User: The surface in question on phosphoribosyl-AMP cyclohydrolase from Enorma mixes helix, strand and loop, with charged, polar and aromatic side chains close together. How can an 80-residue minibinder cover the greasy parts without leaving buried polar groups short of partners?

Target: MTIDDLTFDDRGLIPAVVQQYDTGEVLMVAWMNAESLRLTQETGTTWFWSRSRQELWNKGATSGNMQQVKEVLADCDADTLLVKVDSPGPACHTGNRTCFFQHLGSAE

Starting binder: GLSEEEMLRLVEERLREALAAKGLELSEEARRVVEEELRAIMRNGPRSIRYMRYSEAHERFVNEAMRIYFEIKRELAAAQ

Modelled complex:
């Protein structure tokens, strides 16, 4: 399977779930376009597309908390990526290990 | 292919064009940071792992330069 086999949405984007390769911990979710995915493959570090800033984003480039790519998997419909990384530092700009730290309460 | 210096000149040229289309200029400081990062990639390979730290103000220029560098690499490979 190659990038050409993926199903990007109508904005040319595909969601990527980022997972710590050895623990299975889900670190973050972000979007890629074809170019950021090519850069991810070329550099072995995660590159995303910032929807809010409309530009490429190399995770950890300034902070030093790089995510080193171990494996990239597509789901069965080829419309979502699982990116397994070695990420020794915090994955969230808040300083938290993961971006998933706030609990969603029930309406009841 | 291209020598290291020819690649750097071509990337800088395209980078200045892309930035100009957005109303931006490449400062001498940003140019030097871009050059340093690209030389490291060319010498150590595209899969060498680097924990790069540079100012937030330069991140945009480095990112665009890397996009252009890999675009040129793909163009050269296709011409073979």
């Amino acid at each position: 399977m190659t990038i050409d086999d993926l199903t990007f949405d109508d904005r040319g984007l595909i969601p990527a779930v980022v997972q710590q390769y050895d623990t299975g911990e889900v670190l973050m979710v972000a979007w890629m376009n074809a170019e950021s995915l090519r850069l991810t493959q070329e550099t072995g570090t995660t590159w995303f597309w910032s929807r809010s800033r409309q530009e490429l984003w190399n995770k950890g480039a300034t902070s030093g908390n790089m995510q080193q790519v171990k494996e990239v998997l597509a789901d069965c419909d080829a419309d979502t990526l699982l990116v397994k990384v070695d990420s020794p530092g915090p994955a969230c700009h808040t300083g938290n290990r993961t971006c998933f730290f706030q609990h969603l309460g029930s309406a009841e | 292919g291209l020598s290291e210096e020819e690649m750097l000149r071509l990337v800088e040229e395209r980078l200045r064009e892309a930035l100009a289309a957005k109303g931006l200029e490449l400062s001498e400081e940003a140019r030097r940071v871009v050059e340093e990062e690209l030389r490291a990639i060319m010498r150590n390979g595209p899969r060498s792992i680097r924990y790069m730290r540079y100012s937030e103000a330069h991140e945009r220029f480095v990112n665009e330069a890397m996009r252009i560098y890999f675009e040129i690499k793909r163009e050269l490979a296709a011409a073979q």

Reply: Each variant tests that by editing the running best, initially the starting binder, and is compared with it. All structures and binding effects here are computed predictions, with nothing measured. The starting binder has no reliably predicted position on the target, so its contacts are unknown.

User: The first variant is E59->Y/F70->N, both in the binder's fourth helix. What happens?

Reply: It ranks lower, and its placement is also uncertain. It gains an aromatic ring at one position and gives one up at another, but no contacts are available to explain the result.

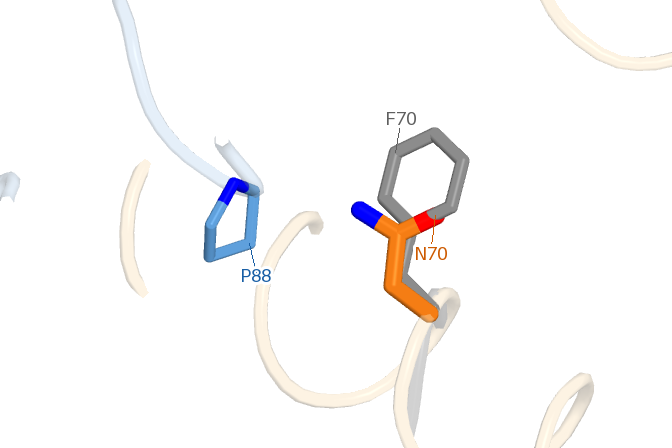
F70->N near target P88, with the designs superimposed; close-ups show old side chains in gray, new ones in orange and target residues in blue. Throughout, dashed lines are the polar contacts of just the one model drawn; the discussion ignores those that don't recur across predictions.

User: What about I49->Y in the third helix, with E59->Q/N63->F in the fourth?

Reply: This also ranks below the start. Adding two rings and removing a negative charge leaves the docking unresolved, so none of the edits can be judged separately.

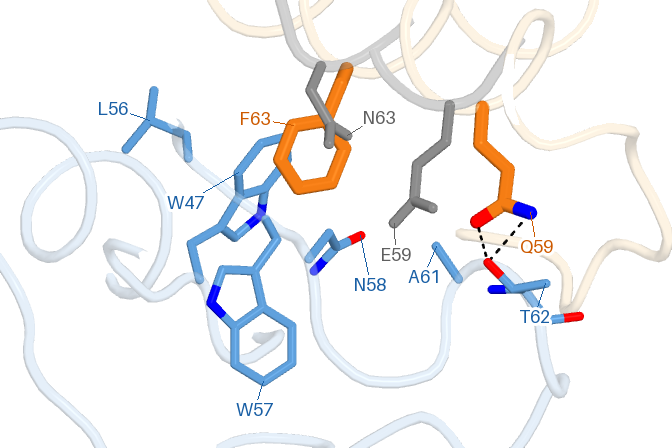
N63->F and E59->Q with target W47, L56, W57, N58, A61 and T62.

User: R47->T/M52->S/E59->H changes the third helix, the following loop and the fourth helix. How does it fare?

Reply: It ranks lower. Threonine and serine shorten two long side chains, and the binder still finds no dependable position, which leaves the cause open.

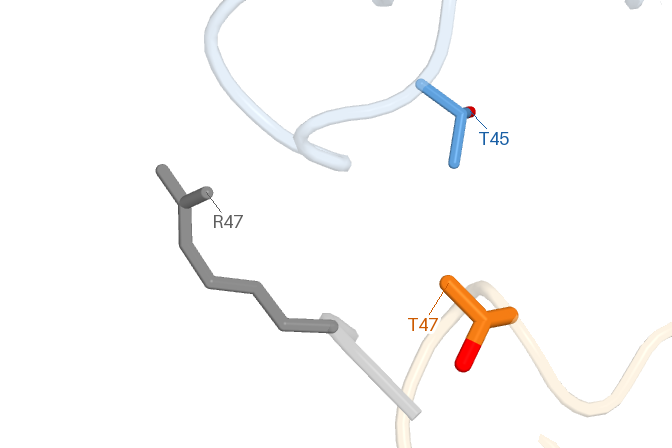
R47->T beside target T45, with the designs superimposed.

User: And R53->V in that loop, with R60->K/F70->R in the fourth helix?

Reply: The start again ranks higher. The variant moves a positive charge from the loop to the helix, at the cost of a ring, without producing a credible complex.

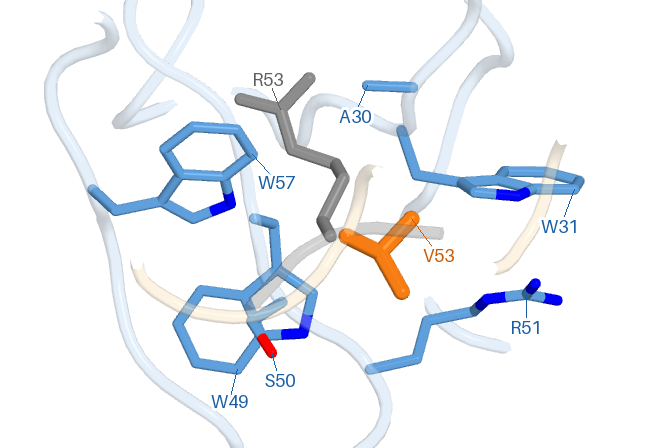
R53->V among target A30, W31, W49, S50, R51 and W57, with the designs superimposed.

User: R47->S/S55->Q removes a charge from the third helix and lengthens a polar loop residue. What follows?

Reply: A lower rank, with the binder's location still in doubt and no interaction to blame.

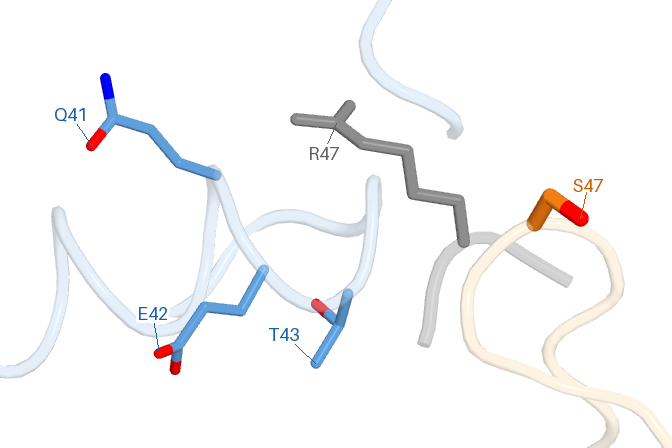
R47->S near target Q41, E42 and T43.

User: S55->L/N63->L replaces small polar residues in the loop and fourth helix with leucines. Where does that rank?

Reply: Lower than the start. Extra hydrophobic surface at these positions is not enough to define how the proteins meet.

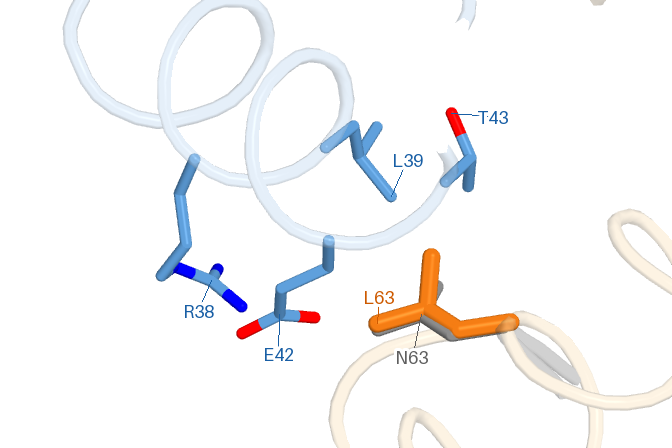
N63->L with target R38, L39, E42 and T43, with the designs superimposed.

User: P46->A/I49->Y puts both edits in the third helix. What is the result?

Reply: It ranks higher and becomes the running best, now with a predicted pose clear enough to read. Binder A46 grazes target E42 and T43, while Y49 has no persistent partner. Replacing proline frees a backbone NH and may change how the helix begins. That is only an inference, since the edits come together, and I49->Y also appears in a variant that ranks lower.

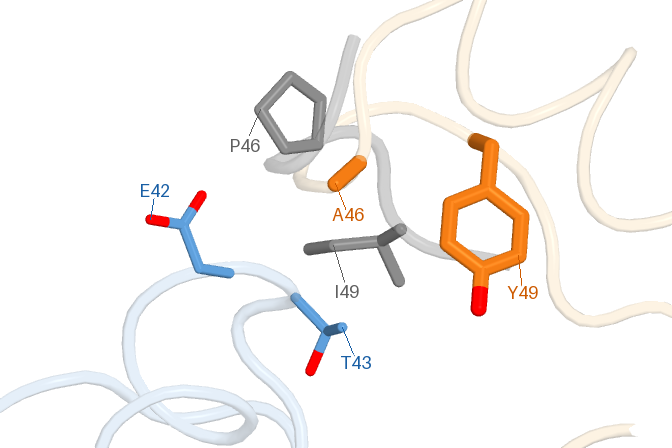
I49->Y and P46->A near target E42 and T43, with the designs superimposed.

User: Next is N63->T/F70->E/R74->Y, along the fourth helix. Binder N63 rests on target W47, and F70 on L39, E42 and T43. R74 forms a salt bridge with target E35 and lies against the similarly charged R38.

Reply: This ranks far lower, and the defined pose disappears. Glutamate at 70 would put a negative charge beside target L39 and E42, where a ring suits the available carbon surface. Tyrosine at 74 cannot keep the salt bridge. Either could contribute, as could the threonine.

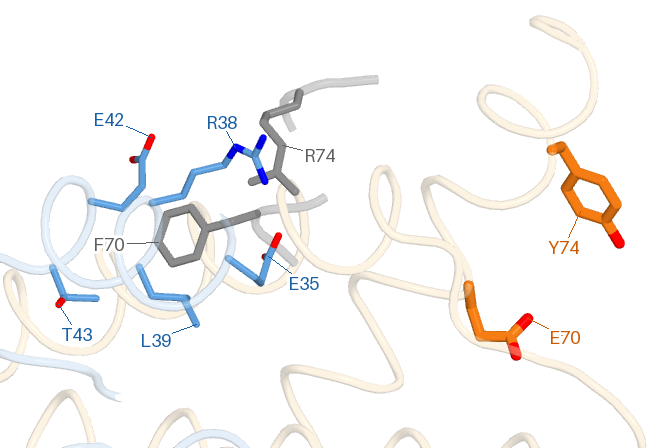
F70->E and R74->Y against target E35, R38, L39, E42 and T43, with the designs superimposed.

User: How about A21->E/Y54->F/N63->F? Binder A21, in the first helix, has no lasting contact. Loop residue Y54 leans on target A61 and T62, and N63 on W47.

Reply: The variant ranks far higher, and all three edits carry forward. Binder F63 spreads across target W47, W57, N58 and A61, while F54 touches T62 and E21 stays out of contact. Elsewhere, binder Y51 leaves target G64 to nestle against N58 and hydrogen-bond with it, and E59 gains a hydrogen bond to T62.

A broad nonpolar ring plausibly covers the tryptophan patch better than asparagine does. It is not isolated here, though, and the same edit gives no gain alongside I49->Y/E59->Q in the starting binder, so context seems to matter.

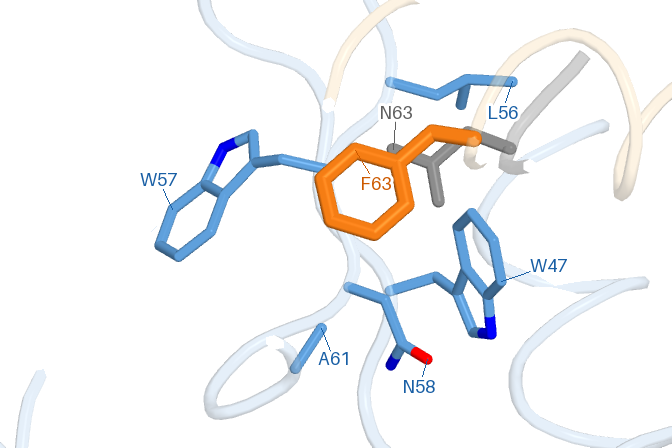
N63->F with target W47, L56, W57, N58 and A61.

User: Now A40->Q/E56->R/E59->Q. Binder A40, in the second helix, is clear of the target. In the fourth, E56 brushes target T62 and E59 hydrogen-bonds to it.

Reply: It falls far lower, with no trustworthy placement. Two negative charges go and a positive one arrives, which might disturb this edge of the interface. Glutamine can still hydrogen-bond, however, so the earlier contacts do not single out a cause.

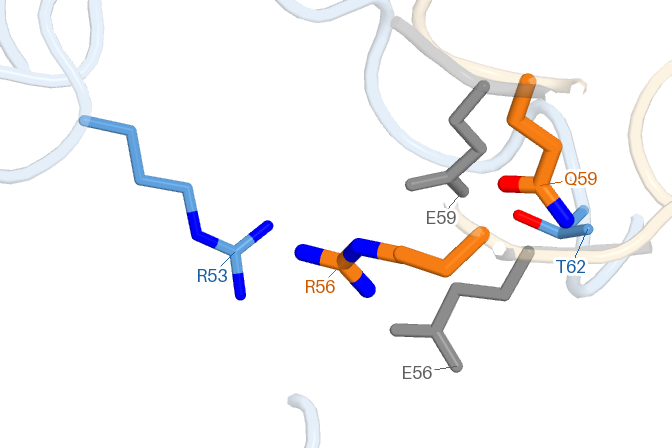
E59->Q and E56->R near target R53 and T62, with the designs superimposed.

User: E12->I/V33->L/E59->Q combines the same edit at the T62 contact with changes in the first and second helices, where neither old residue regularly meets the target. How does it compare?

Reply: Far lower as well, and the docking becomes uncertain. E59->Q is shared with the previous variant, but its companions could be affecting the binder's own fold.

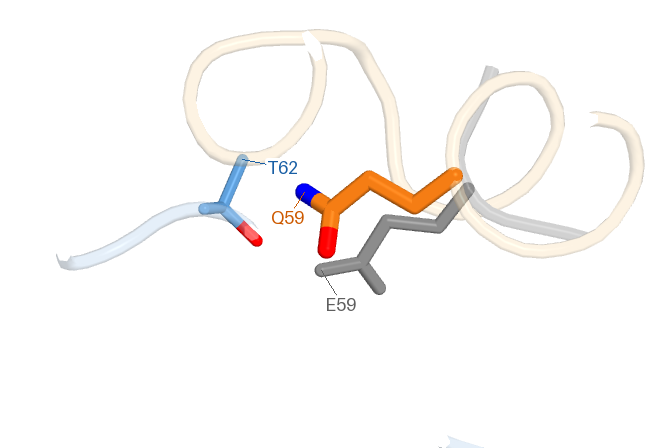
E59->Q beside target T62, with the designs superimposed.

User: And E12->I/E37->V/E59->Q? Binder E37 is another second-helix residue without a steady partner on the target, and E59 still has its bond to T62.

Reply: This one ranks higher and takes over as the running best. Binder Q59 keeps the hydrogen bond and also lies against target A61, while I12 and V37 remain outside the interface. Binder Y49 now settles against target T43 and W47 and hydrogen-bonds to N58, as Y51 lets go of N58 and A61.

The T62 bond evidently needs no negative charge. This variant differs from the previous one only in having E37->V instead of V33->L, so positions away from the target can change the outcome, perhaps through helix packing.

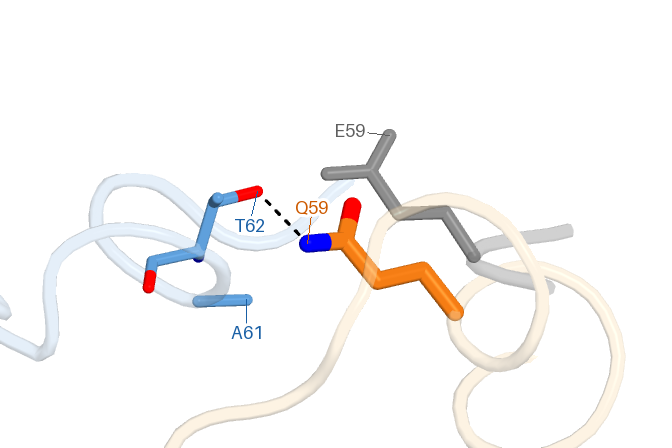
E59->Q with target A61 and T62.

User: What does R50->V/Q59->L/F63->L do? Binder R50, in the third helix, skims target T43, T45, M66 and Q68. Q59 meets A61 and bonds to T62, and F63 covers W47, W57, N58 and A61.

Reply: It ranks far lower, although the pose stays readable. L59 touches target T62 but cannot hydrogen-bond through its side chain. L63 keeps W47, W57 and N58, yet neither leucine reaches A61. V50 sits against target T45 and Q68, and binder Y49 and R53 pick up T45 and S63, respectively. Those additions apparently fail to make up for the missing bond and the smaller side chain at 63, though the effects cannot be separated.

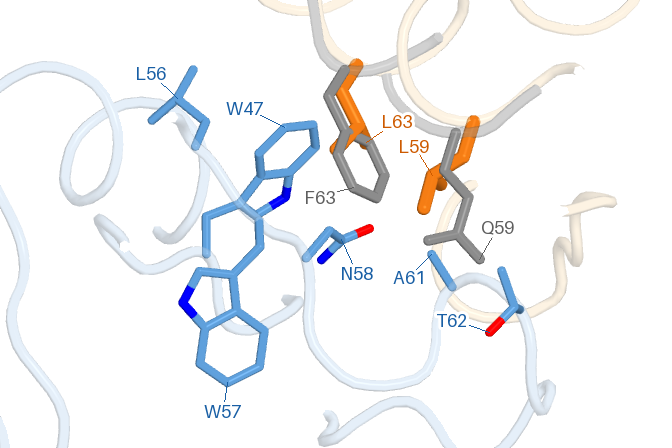
F63->L and Q59->L with target W47, L56, W57, N58, A61 and T62.

User: Then comes S27->D/V33->L/E56->R. Binder S27, in a loop, and V33 make no sustained contact, and E56 only grazes target T62.

Reply: The result ranks higher, so this is now the running best. R56 still just brushes T62, and D27 and L33 stay off the target, so contacts do not explain the gain. V33->L and E56->R each appear in an earlier variant that ranks far lower, which shows that neither is harmful in every setting.

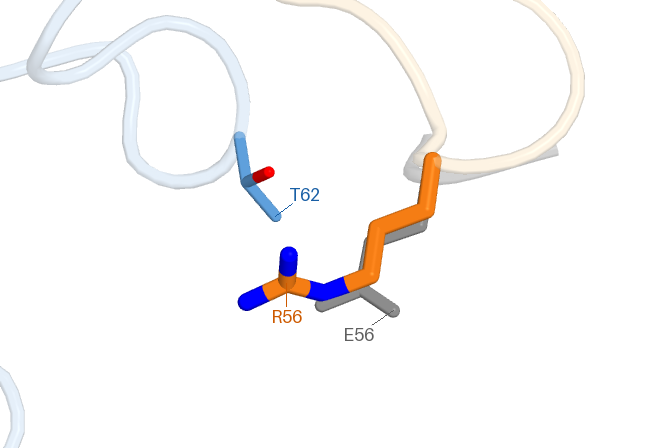
E56->R beside target T62.

User: Consider Y49->H/R53->N/R74->W. Binder Y49 lies against target T43, W47, N58 and M66, with a hydrogen bond to N58. R53 bonds to the backbone of target T62 and touches S63. R74 rests against target R38, close to its positive charge.

Reply: That variant ranks far lower and has no reliable pose. Histidine and asparagine are shorter than the residues they replace, so both hydrogen bonds may be out of reach. Tryptophan removes a possible repulsion but adds bulk, and any benefit is hidden in the combined result.

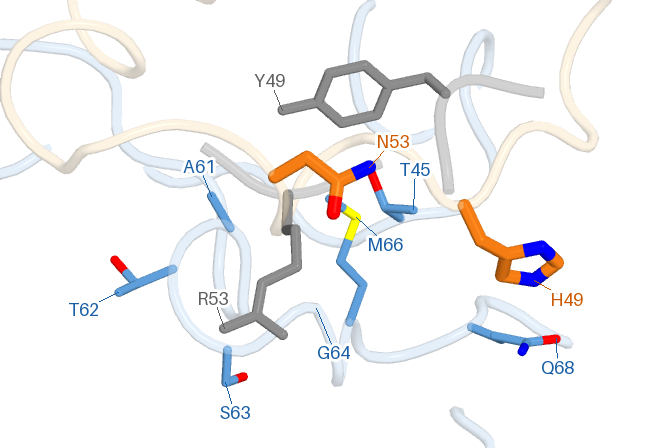
Y49->H and R53->N near target T45, A61, T62, S63, G64, M66 and Q68, with the designs superimposed.

User: E17->K/A40->Q/F61->Y edits the first, second and fourth helices, all at positions without steady target contacts. What is predicted?

Reply: It ranks about level, and the running best stays. The new residues also remain off the target. Binder E71 is no longer close to the similarly charged target E35, but that brings no clear gain.

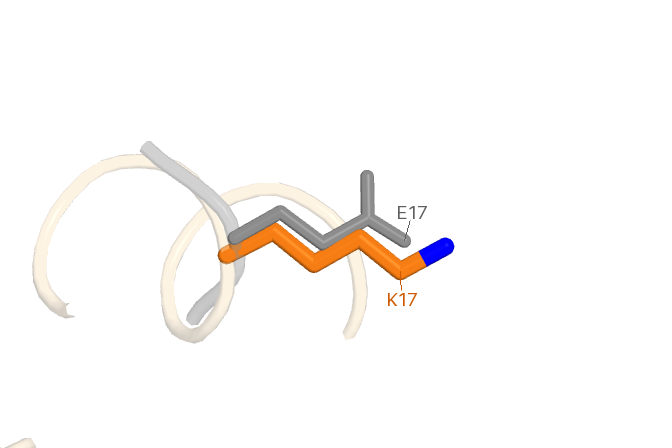
E17->K, with no target residue near enough to draw.

User: What about A46->R/R60->D/F63->Y? Binder A46 touches target E42, R60 in the fourth helix lightly meets E55, and F63 covers the tryptophan patch.

Reply: It ranks far lower, and its position on the target becomes unclear. Arginine may crowd a spot where alanine fits, aspartate could repel target E55, and tyrosine may bury a hydroxyl without a partner. These remain possibilities, since no edit is tested alone.

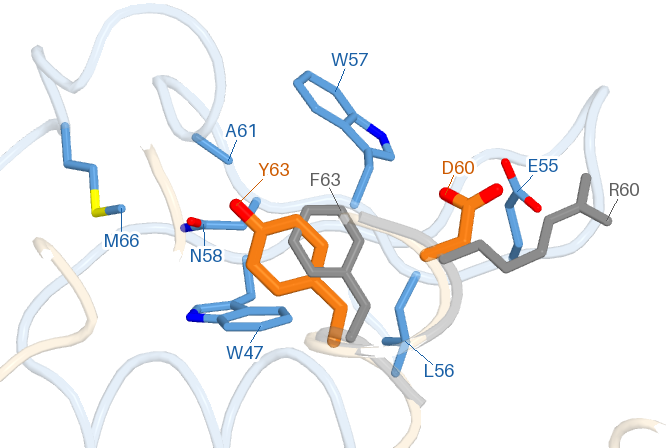
F63->Y and R60->D with target W47, E55, L56, W57, N58, A61 and M66, with the designs superimposed.

User: Which design is best overall, and what does this target want from a binder?

Reply: The best is the one completed by S27->D/V33->L/E56->R. It also carries P46->A/I49->Y, A21->E/Y54->F/N63->F and E12->I/E37->V/E59->Q. It ranks far higher than the start, with a confidently predicted interface.

Final binder: GLSEEEMLRLVIERLREALAEKGLELDEEARRLVEEVLRAIMRNGARSYRYMRFSRAHQRFVFEAMRIYFEIKRELAAAQ

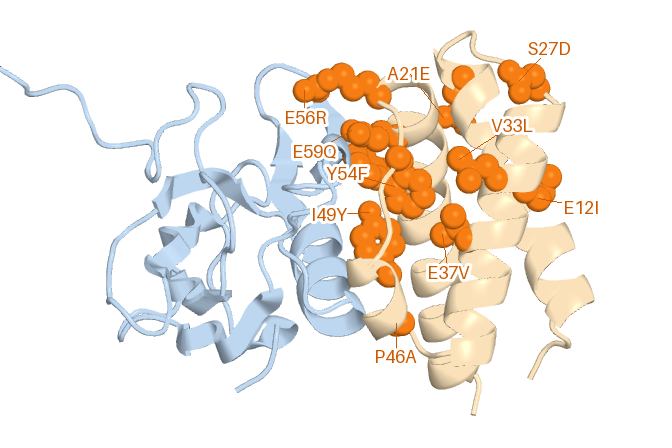
The whole final complex, with the target pale blue, the binder pale orange and side chains that differ from the start as orange spheres.

The predictions favor a nonpolar center supplied by the binder's fourth helix: phenylalanine at 63 over target W47 and W57, methionine at 66 against W47, and phenylalanine at 70 on L39 and E42.

Around it, they favor side chains long enough to make hydrogen bonds. Binder Y49 reaches target N58, Q59 reaches T62, and R53 reaches the T62 backbone. Binder F54 adds a backbone-to-backbone bond with target A61. At the edges, a small residue at 46 fits against target E42, binder R47 lies along T43 and G44, and R67 forms a salt bridge with E35.

They disfavor combinations that shrink the ring at 63 or add a hydroxyl to it, put a charge at 70, shorten 49 and 53, or remove the polar group at 59. Because every variant bundles edits, these preferences are inferences, and even positions away from the target need checking in each new context.